# Fitting a nanobody to a pentapeptide repeat-containing protein

The target is a pentapeptide repeat-containing protein from Nostoc sp.

Target sequence: MDGEELRRRYAAGEINFSGLNLSGVNISGSEPMEDVFINIDLSGINLSGANLTDTILAGANLTDANLSNTNLTGANLGQCKLIRANLSGANLTKACLDVVKFMDSDMRGAEL

Starting nanobody, numbered sequentially: EVQLVESGGGLVQAGGSLRLSCVASGIISEYSQLAWYRQPPGNERDWVATIFLTYISYADSVKGRFTVSRDNAKNTLYLQMNSLEPEDTATYYCWDVDLDIWGQGTLVTVSS

Structure prediction before any mutation:
Amino acid sequence: MDGEELRRRYAAGEINFSGLNLSGVNISGSEPMEDVFINIDLSGINLSGANLTDTILAGANLTDANLSNTNLTGANLGQCKLIRANLSGANLTKACLDVVKFMDSDMRGAEL
Amino acid sequence: EVQLVESGGGLVQAGGSLRLSCVASGIISEYSQLAWYRQPPGNERDWVATIFLTYISYADSVKGRFTVSRDNAKNTLYLQMNSLEPEDTATYYCWDVDLDIWGQGTLVTVSS
């Protein structure tokens, strides 16, 4: 599944994307190296247990998202809203976390 | 209510150093992301540095010359600026990313 398909399915009301291998996928549609940030609404999305290594989530609204036990190694989360997100057990090593909102998120067991 | 107050700005010659402080007047969560921005005269605010727990990131233009640090016991964010250049002239602001609260700024002027 590529980023355009994921965005289309989410916009159609699909929430559950748990356990998927999305490594390297541009989920948000942003181009952070070009300073282009798309504030796509992905609030409440369930990505628990997904492989999100090297993904681009930059600019996304991930408020209330379930990102528990994800592999986010090398992912770009710059400018994301992770308000009330579940990041428990997530691997965030080498991720870009520039200007991320973390208020009330669950970070227990997360690796930085 | 949290208020942020920057200090430490002033006039410095090129090649010099300054240390900026940002003191919070209320309780800031240790899990809040804090950032430094700067606004050169007549220009938009530019991101300078971010700190969140052990995660630290810098704009390319200041990497190797500026160091951000945090003293949680004093509710203080620091920016150590070395090898200053005239293009570093700006009003420097600290920002609590989660609370969306800005300080009033401290002016840094770097003369040749």
């Amino acid at each position: 599944m590529d980023g355009e398909e994921l965005r289309r399915r989410y916009a159609a009301g699909e929430i559950n994307f748990s356990g998927l291998n999305l490594s390297g996928v541009n989920i948000s549609g942003s181009e952070p190296m070009e300073d282009v940030f798309i504030n796509i609404d992905l609030s409440g999305i369930n990505l628990s247990g997904a492989n999100l290594t090297d993904t681009i989530l930059a600019g996304a609204n991930l408020t209330d998202a379930n990102l528990s036990n994800t592999n986010l190694t090398g992912a770009n989360l710059g400018q994301c809203k992770l308000i009330r997100a579940n990041l428990s057990g997530a691997n965030l090593t080498k991720a870009c976390l520039d200007v991320v909102k973390f208020m009330d998120s669950d970070m227990r067991g997360a690796e930085l | 209510e949290v208020q942020l107050v920057e200090s430490g700005g002033g006039l410095v010659q090129a090649g010099g150093s300054l240390r900026l402080s940002c003191v919070a007047s209320g309780i800031i969560s240790e899990y809040s992301q804090l950032a430094w921005y700067r606004q050169p005269p007549g220009n938009e605010r530019d991101w300078v540095a971010t700190i969140f727990l052990t995660y630290i990131s810098y704009a390319d233009s200041v990497k190797g010359r500026f160091t951000v640090s945090r003293d949680n016991a004093k509710n203080t964010l620091y920016l150590q600026m070395n090898s200053l250049e005239p293009e570093d002239t700006a009003t420097y602001y600290c920002w609590d990313v989660d609370l969306d609260i800005w300080g009033q700024g401290t002016l840094v002027t770097v003369s040749s």

Every structure and binding outcome here is computed, and none has been measured.

## CDR3 and its neighbors

Consider serine in place of the binder's Thr54 and tyrosine in place of Leu99. The originals graze target Leu112 and Met103, respectively. Does the pair raise, lower, or preserve predicted binding?

Result: Preserves it, so the starting design remains the incumbent. Tyr99 rests against target Met103 without evident benefit.

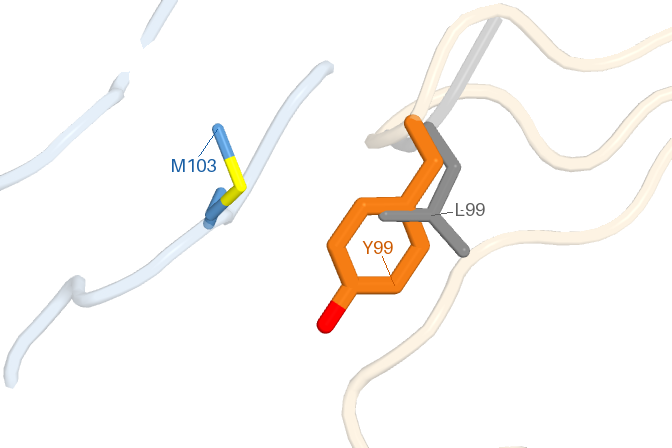
Tyrosine (orange) replaces binder Leu99 (gray) beside target Met103 (blue). The close-ups each come from a single predicted structure, whose polar contacts are dashed; the text goes by what most predictions agree on, which may be fewer bonds.

Does a variant with tyrosines in place of Trp95, which lies against target Val99, and Leu99, which grazes target Met103, show enhanced predicted affinity?

Result: Yes, enhanced, and both substitutions carry forward. Tyr95 brushes target Lys101, and Tyr99 meets target Met103. That lysine also gains packing from binder Val97 and a salt bridge with binder Asp100. Perhaps the smaller ring at 95 lets CDR3 settle closer.

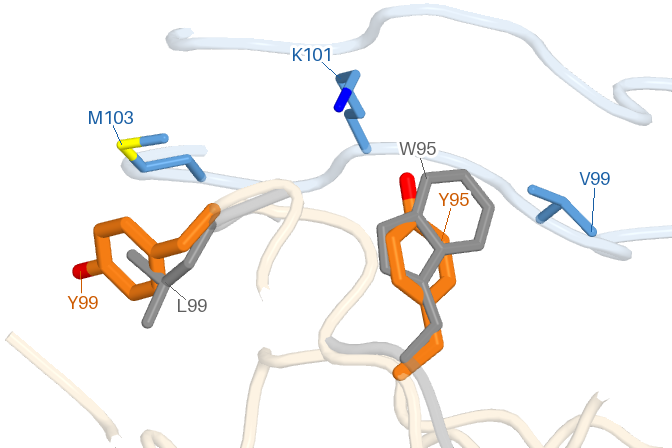
Tyrosines replace Trp95 and Leu99 near target Val99, Lys101 and Met103.

Binder Leu53 contacts target Leu112, while Asp100 pairs with target Lys101. True or false: tryptophan in place of Leu53, with serine in place of Asp100, strengthens predicted binding.

Result: False; modelled binding gets much weaker. No reliable pose emerges, so added bulk and lost charge are only suspects.

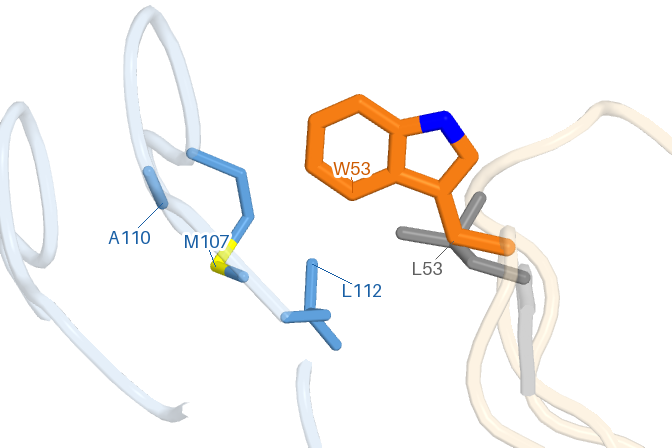
Tryptophan replaces Leu53 near target Met107 and Leu112.

## Around the target's Leu97 to Phe102 stretch

Consider asparagine in place of Gln33 and phenylalanine in place of Leu34. Gln33 touches target Val99 and hydrogen-bonds to the target backbone at Leu97, Val99 and Val100; Leu34 makes no lasting contact. Does predicted binding rise, fall, or hold?

Result: It rises sharply, making this the incumbent. Asn33 keeps only the Val100 bond, Phe34 stays off the target, and binder Phe52 leaves target Leu97. Contacts alone do not explain the gain, though a shorter side chain may fit better against the backbone.

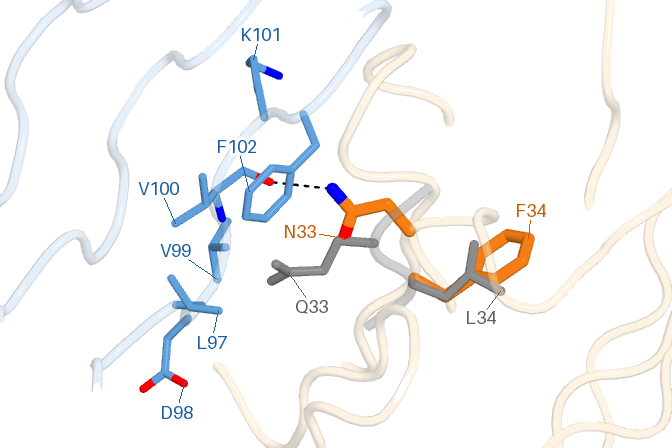
Asparagine and phenylalanine replace Gln33 and Leu34, shown with target Leu97 through Phe102.

Binder Ser57 hydrogen-bonds to target Asp98, and Tyr95 skims target Val99 and Lys101. Does alanine in place of Ser57, with asparagine in place of Tyr95, enhance predicted affinity?

Result: No, it is greatly diminished. Ala57, lacking a hydroxyl, loses the hydrogen bond. Asn95 makes no stable contact, and binder Val97 stops packing against target Lys101. Either substitution could be responsible.

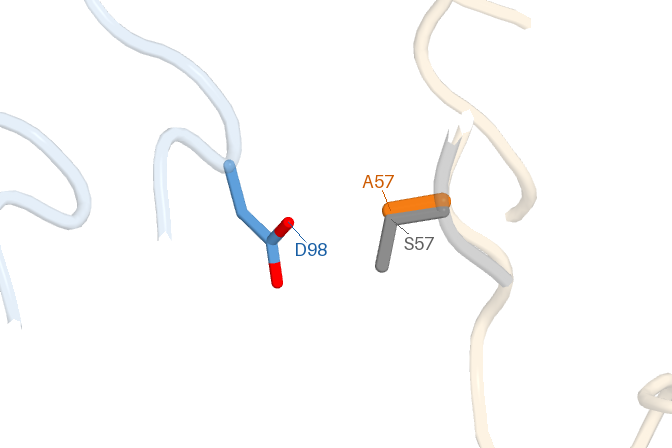
Alanine replaces Ser57 beside target Asp98.

True or false: predicted binding strengthens with isoleucine in place of Leu53, which touches target Leu112, and arginine in place of Asp100, the partner of target Lys101.

Result: False; computed binding gets far weaker. The pose is uncertain, but arginine would bring a positive charge toward an already positive lysine.

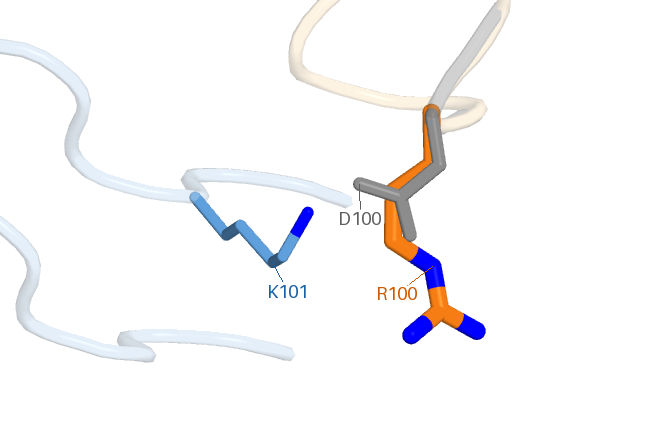
Arginine replaces Asp100 near target Lys101, overlaid on the incumbent's pose.

Consider isoleucine in place of Asn33 and alanine in place of Ser57. The originals hydrogen-bond to the target's Val100 backbone and Asp98, respectively. Does this raise, lower, or preserve predicted binding?

Result: Lowers it greatly, leaving no dependable pose. Neither new side chain can hydrogen-bond, and branched isoleucine may crowd the target backbone.

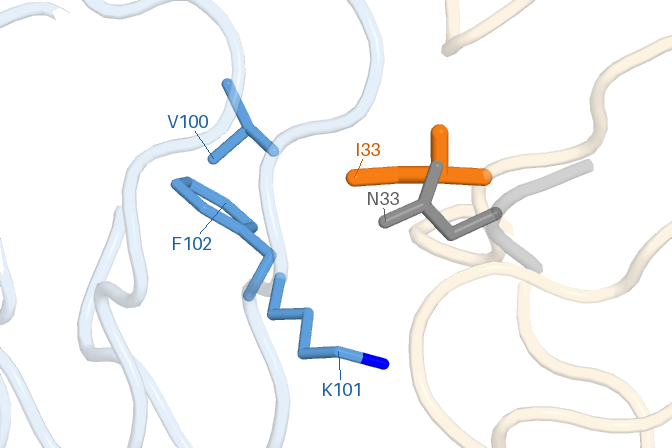
Isoleucine replaces Asn33 near target Val100, Lys101 and Phe102.

Binder Tyr55 lies against and hydrogen-bonds to target Leu97 and Asp98, while Asp100 pairs with target Lys101. Does valine in place of Tyr55, with tryptophan in place of Asp100, enhance predicted affinity?

Result: No, it is sharply diminished, and the binder's placement is unclear. Valine lacks tyrosine's reach and hydroxyl, and tryptophan has no charge, so two attachments may fail together.

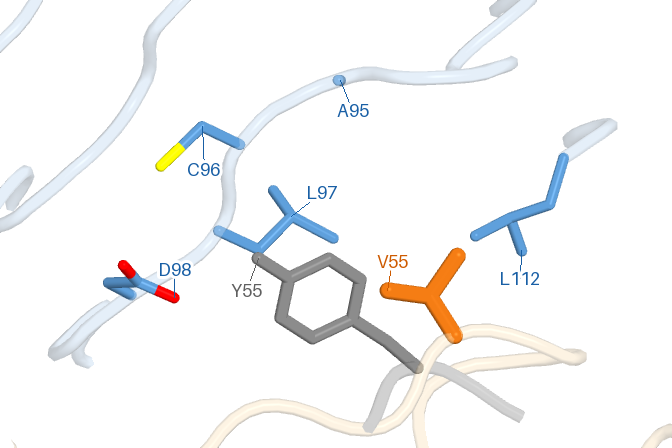
Valine replaces Tyr55 near target Cys96, Leu97 and Asp98.

## The target's Phe102, Met107 and Leu112 patch

Binder Phe52 contacts target Phe102 and Met107, and Ser57 bonds to target Asp98. True or false: tryptophan in place of Phe52, with isoleucine in place of Ser57, strengthens predicted binding.

Result: False; modelled binding gets much weaker. With no trustworthy pose, crowding at 52 and the missing hydroxyl at 57 both remain plausible causes.

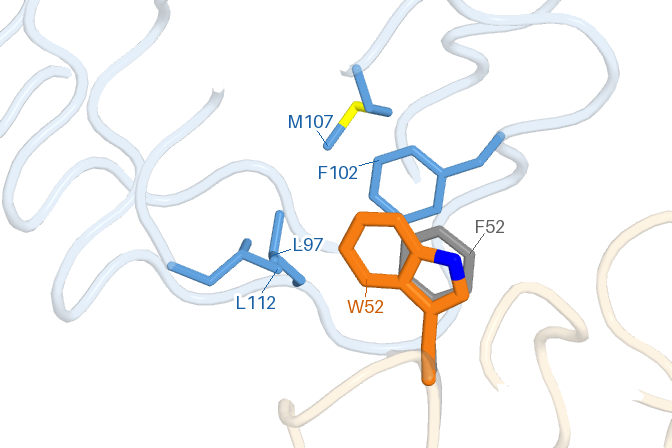
Tryptophan replaces Phe52 near target Phe102, Met107 and Leu112.

Consider glycine in place of Asn33, which bonds to the target's Val100 backbone, and tyrosine in place of Leu53, which touches target Leu112. Does predicted binding rise, fall, or hold?

Result: It holds, and the incumbent stays. Tyr53 still meets target Leu112, while Gly33 loses contact. Unless tyrosine compensates, small size at 33 may matter more than the hydrogen bond.

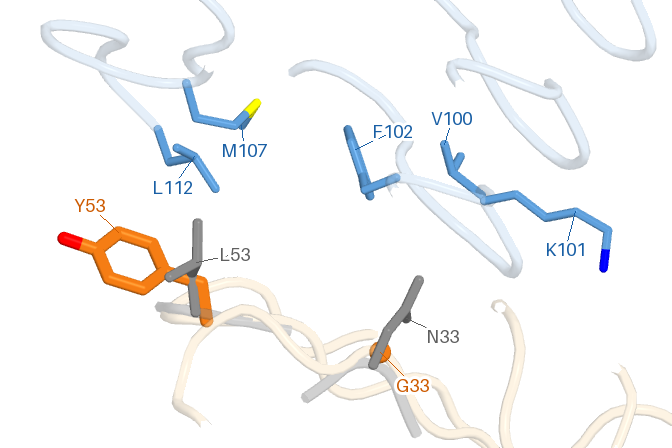
Glycine and tyrosine replace Asn33 and Leu53 near target Val100 and Leu112.

Binder Asn33 bonds to target Val100, and Tyr99 rests on target Met103. Does tryptophan in place of Asn33, with phenylalanine in place of Tyr99, enhance predicted affinity?

Result: No, it is greatly diminished, without a credible pose. Phenylalanine retains the ring at 99, so bulk at 33 seems the likelier problem.

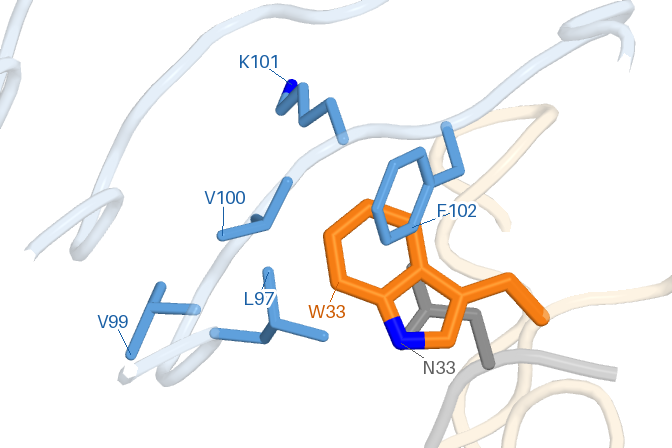
Tryptophan replaces Asn33 near target Val99, Val100 and Phe102.

Binder Ser32 has no consistent target contact, while Phe52 touches target Phe102 and Met107. True or false: alanine in place of Ser32, with valine in place of Phe52, strengthens predicted binding.

Result: True, computed binding improves, and both substitutions join the incumbent. Ala32 stays off the target, and Val52 keeps only target Phe102. Binder Tyr31 now nestles against target Phe102 and Met107 and hydrogen-bonds to the target's Ser105 backbone. Valine may make room for that ring, apparently outweighing two losses: Asp100's salt bridge and Tyr55's packing against target Asp98.

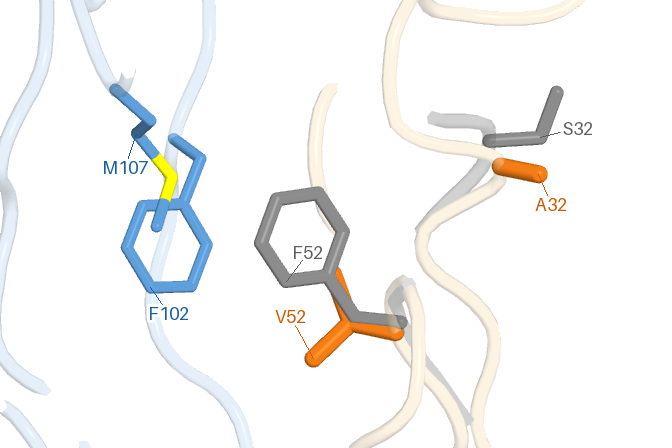
Alanine and valine replace Ser32 and Phe52, shown with target Phe102 and Met107.

Consider asparagine in place of Tyr31, which contacts target Phe102, Ser105 and Met107, and isoleucine in place of Val52, which also touches that phenylalanine. Does this raise, lower, or preserve predicted binding?

Result: Lowers it greatly. Both newcomers touch target Phe102, and Asn31 bonds to its backbone. However, the Ser105 bond disappears, and target Met107 loses both the ring and binder Leu53, probably leaving this hydrophobic patch poorly covered.

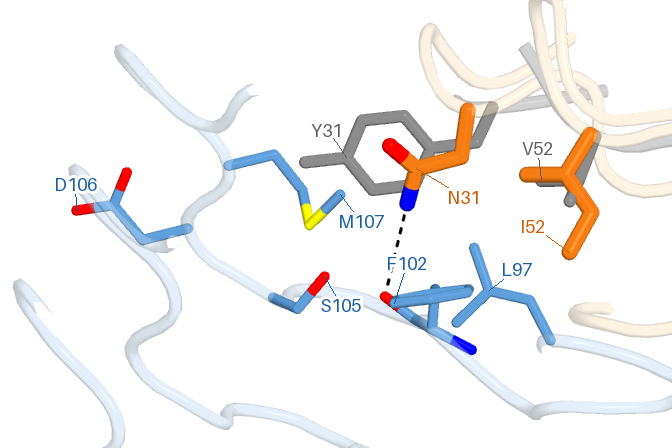
Asparagine and isoleucine replace Tyr31 and Val52 near target Phe102, Ser105 and Met107.

Binder Tyr31 and Val52 both lean on target Phe102. Does a variant with aspartate in place of Tyr31 and threonine in place of Val52 show enhanced predicted affinity?

Result: No, greatly diminished. The pose is unresolved, but charged and polar groups would likely suit this greasy surface poorly.

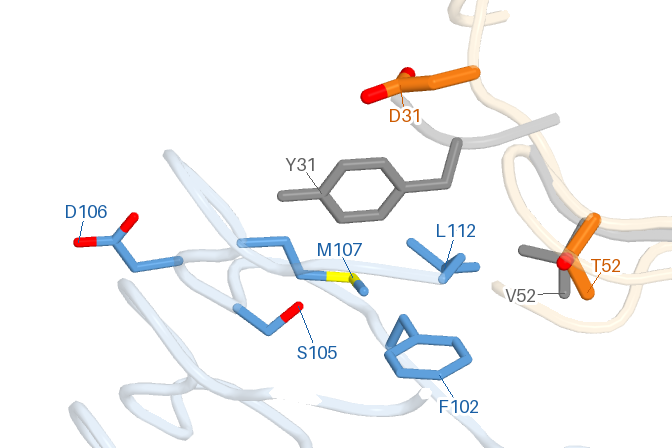
Aspartate and threonine replace Tyr31 and Val52 near target Phe102 and Met107, overlaid on the incumbent's pose.

## Around the target's Val99 and Lys101

Binder Asn33 bonds to target Val100, while Asp100 now only grazes target Lys101. True or false: tyrosine in place of Asn33, with threonine in place of Asp100, strengthens predicted binding.

Result: False; modelled binding gets far weaker, with no convincing pose. Crowding at 33 is again plausible, though losing the aspartate may contribute.

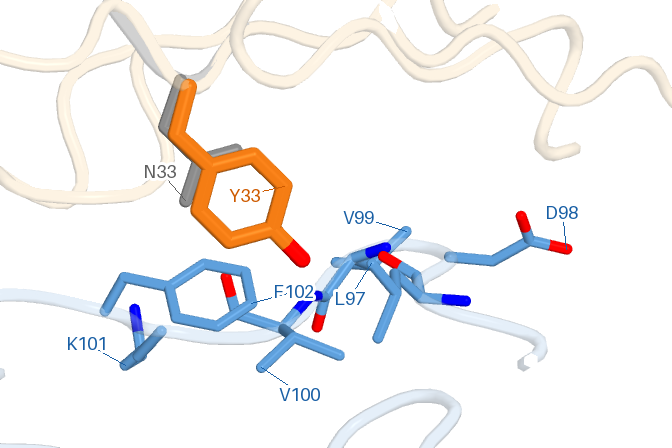
Tyrosine replaces Asn33 near target Leu97 through Phe102, overlaid on the incumbent's pose.

Consider glutamate in place of Thr50 and tryptophan in place of Asp100. Thr50 touches target Asp98 and hydrogen-bonds to the target's Val99 backbone; Asp100 skims target Lys101. Does predicted binding rise, fall, or hold?

Result: It falls steeply, and the binder cannot be placed reliably. Glutamate may repel target Asp98, while tryptophan removes a negative charge near the lysine.

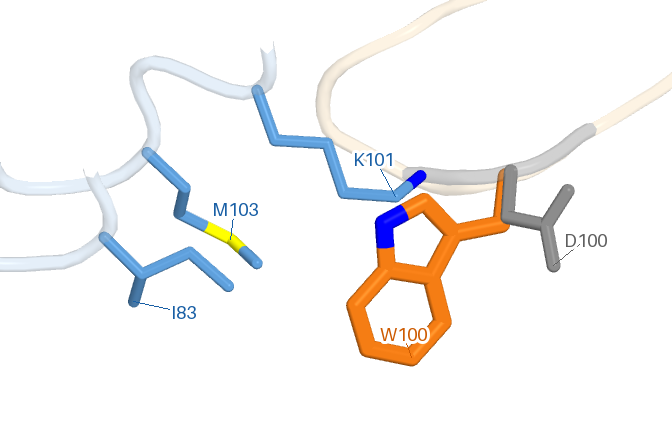
Tryptophan replaces Asp100 near target Ile83, Lys101 and Met103, overlaid on the incumbent's pose.

Binder Thr54 grazes target Leu112, and Tyr95 brushes target Val99 and Lys101. Does serine in place of Thr54, with tryptophan in place of Tyr95, enhance predicted affinity?

Result: No, it is diminished. Ser54 keeps the faint contact, and Trp95 presses against target Val99. Serine appeared earlier in a neutral pair, so tryptophan seems the likelier cause despite its closer contact.

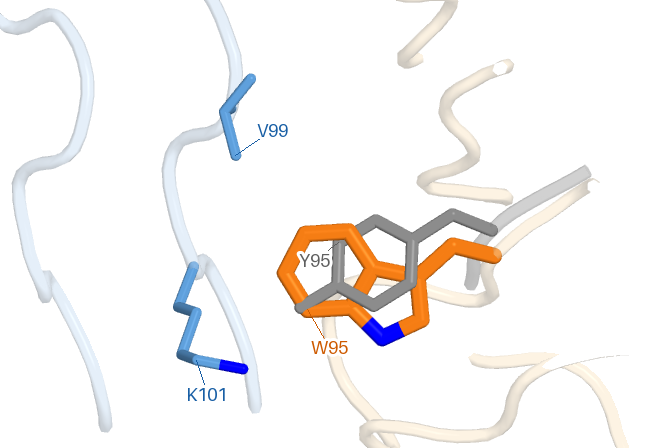
Tryptophan replaces Tyr95 near target Val99 and Lys101.

## The whole interface

The best design carries Ala32, Asn33, Phe34, Val52, Tyr95 and Tyr99, and is predicted to bind far better than the starting nanobody.

Its sequence: EVQLVESGGGLVQAGGSLRLSCVASGIISEYANFAWYRQPPGNERDWVATIVLTYISYADSVKGRFTVSRDNAKNTLYLQMNSLEPEDTATYYCYDVDYDIWGQGTLVTVSS

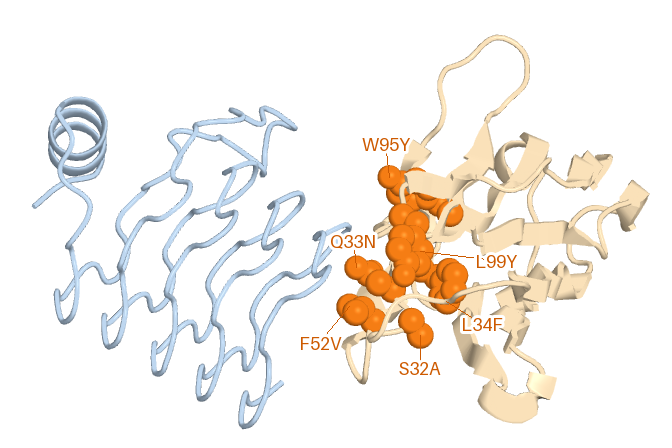
The complex shows the target in pale blue, the binder in pale orange and the substituted side chains as orange spheres.

The predictions favor a binder that hydrogen-bonds along the target's loop backbone and covers the neighboring hydrophobic patch. Binder Tyr31, Val52 and Leu53 cover target Phe102, Met107 and Leu112, suggesting an aromatic ring at 31, a compact nonpolar residue at 52 and a hydrophobic surface at 53. The hydroxyl-bearing Tyr55 and Ser57 hold target Asp98, with binder Trp47 and Thr50 alongside. In CDR3, binder Val97, Asp98 and Tyr99 engage target Lys101 through Met103.

Position 33 appears to need a small side chain, and tyrosine looks preferable to tryptophan at 95. Because substitutions come in pairs, individual blame remains uncertain. Still, the predictions argue against bulky or branched hydrophobic residues at 33, small polar residues at 31, glutamate at 50, removing the hydroxyls at 55 and 57, and replacing Asp100, even when its salt bridge is absent.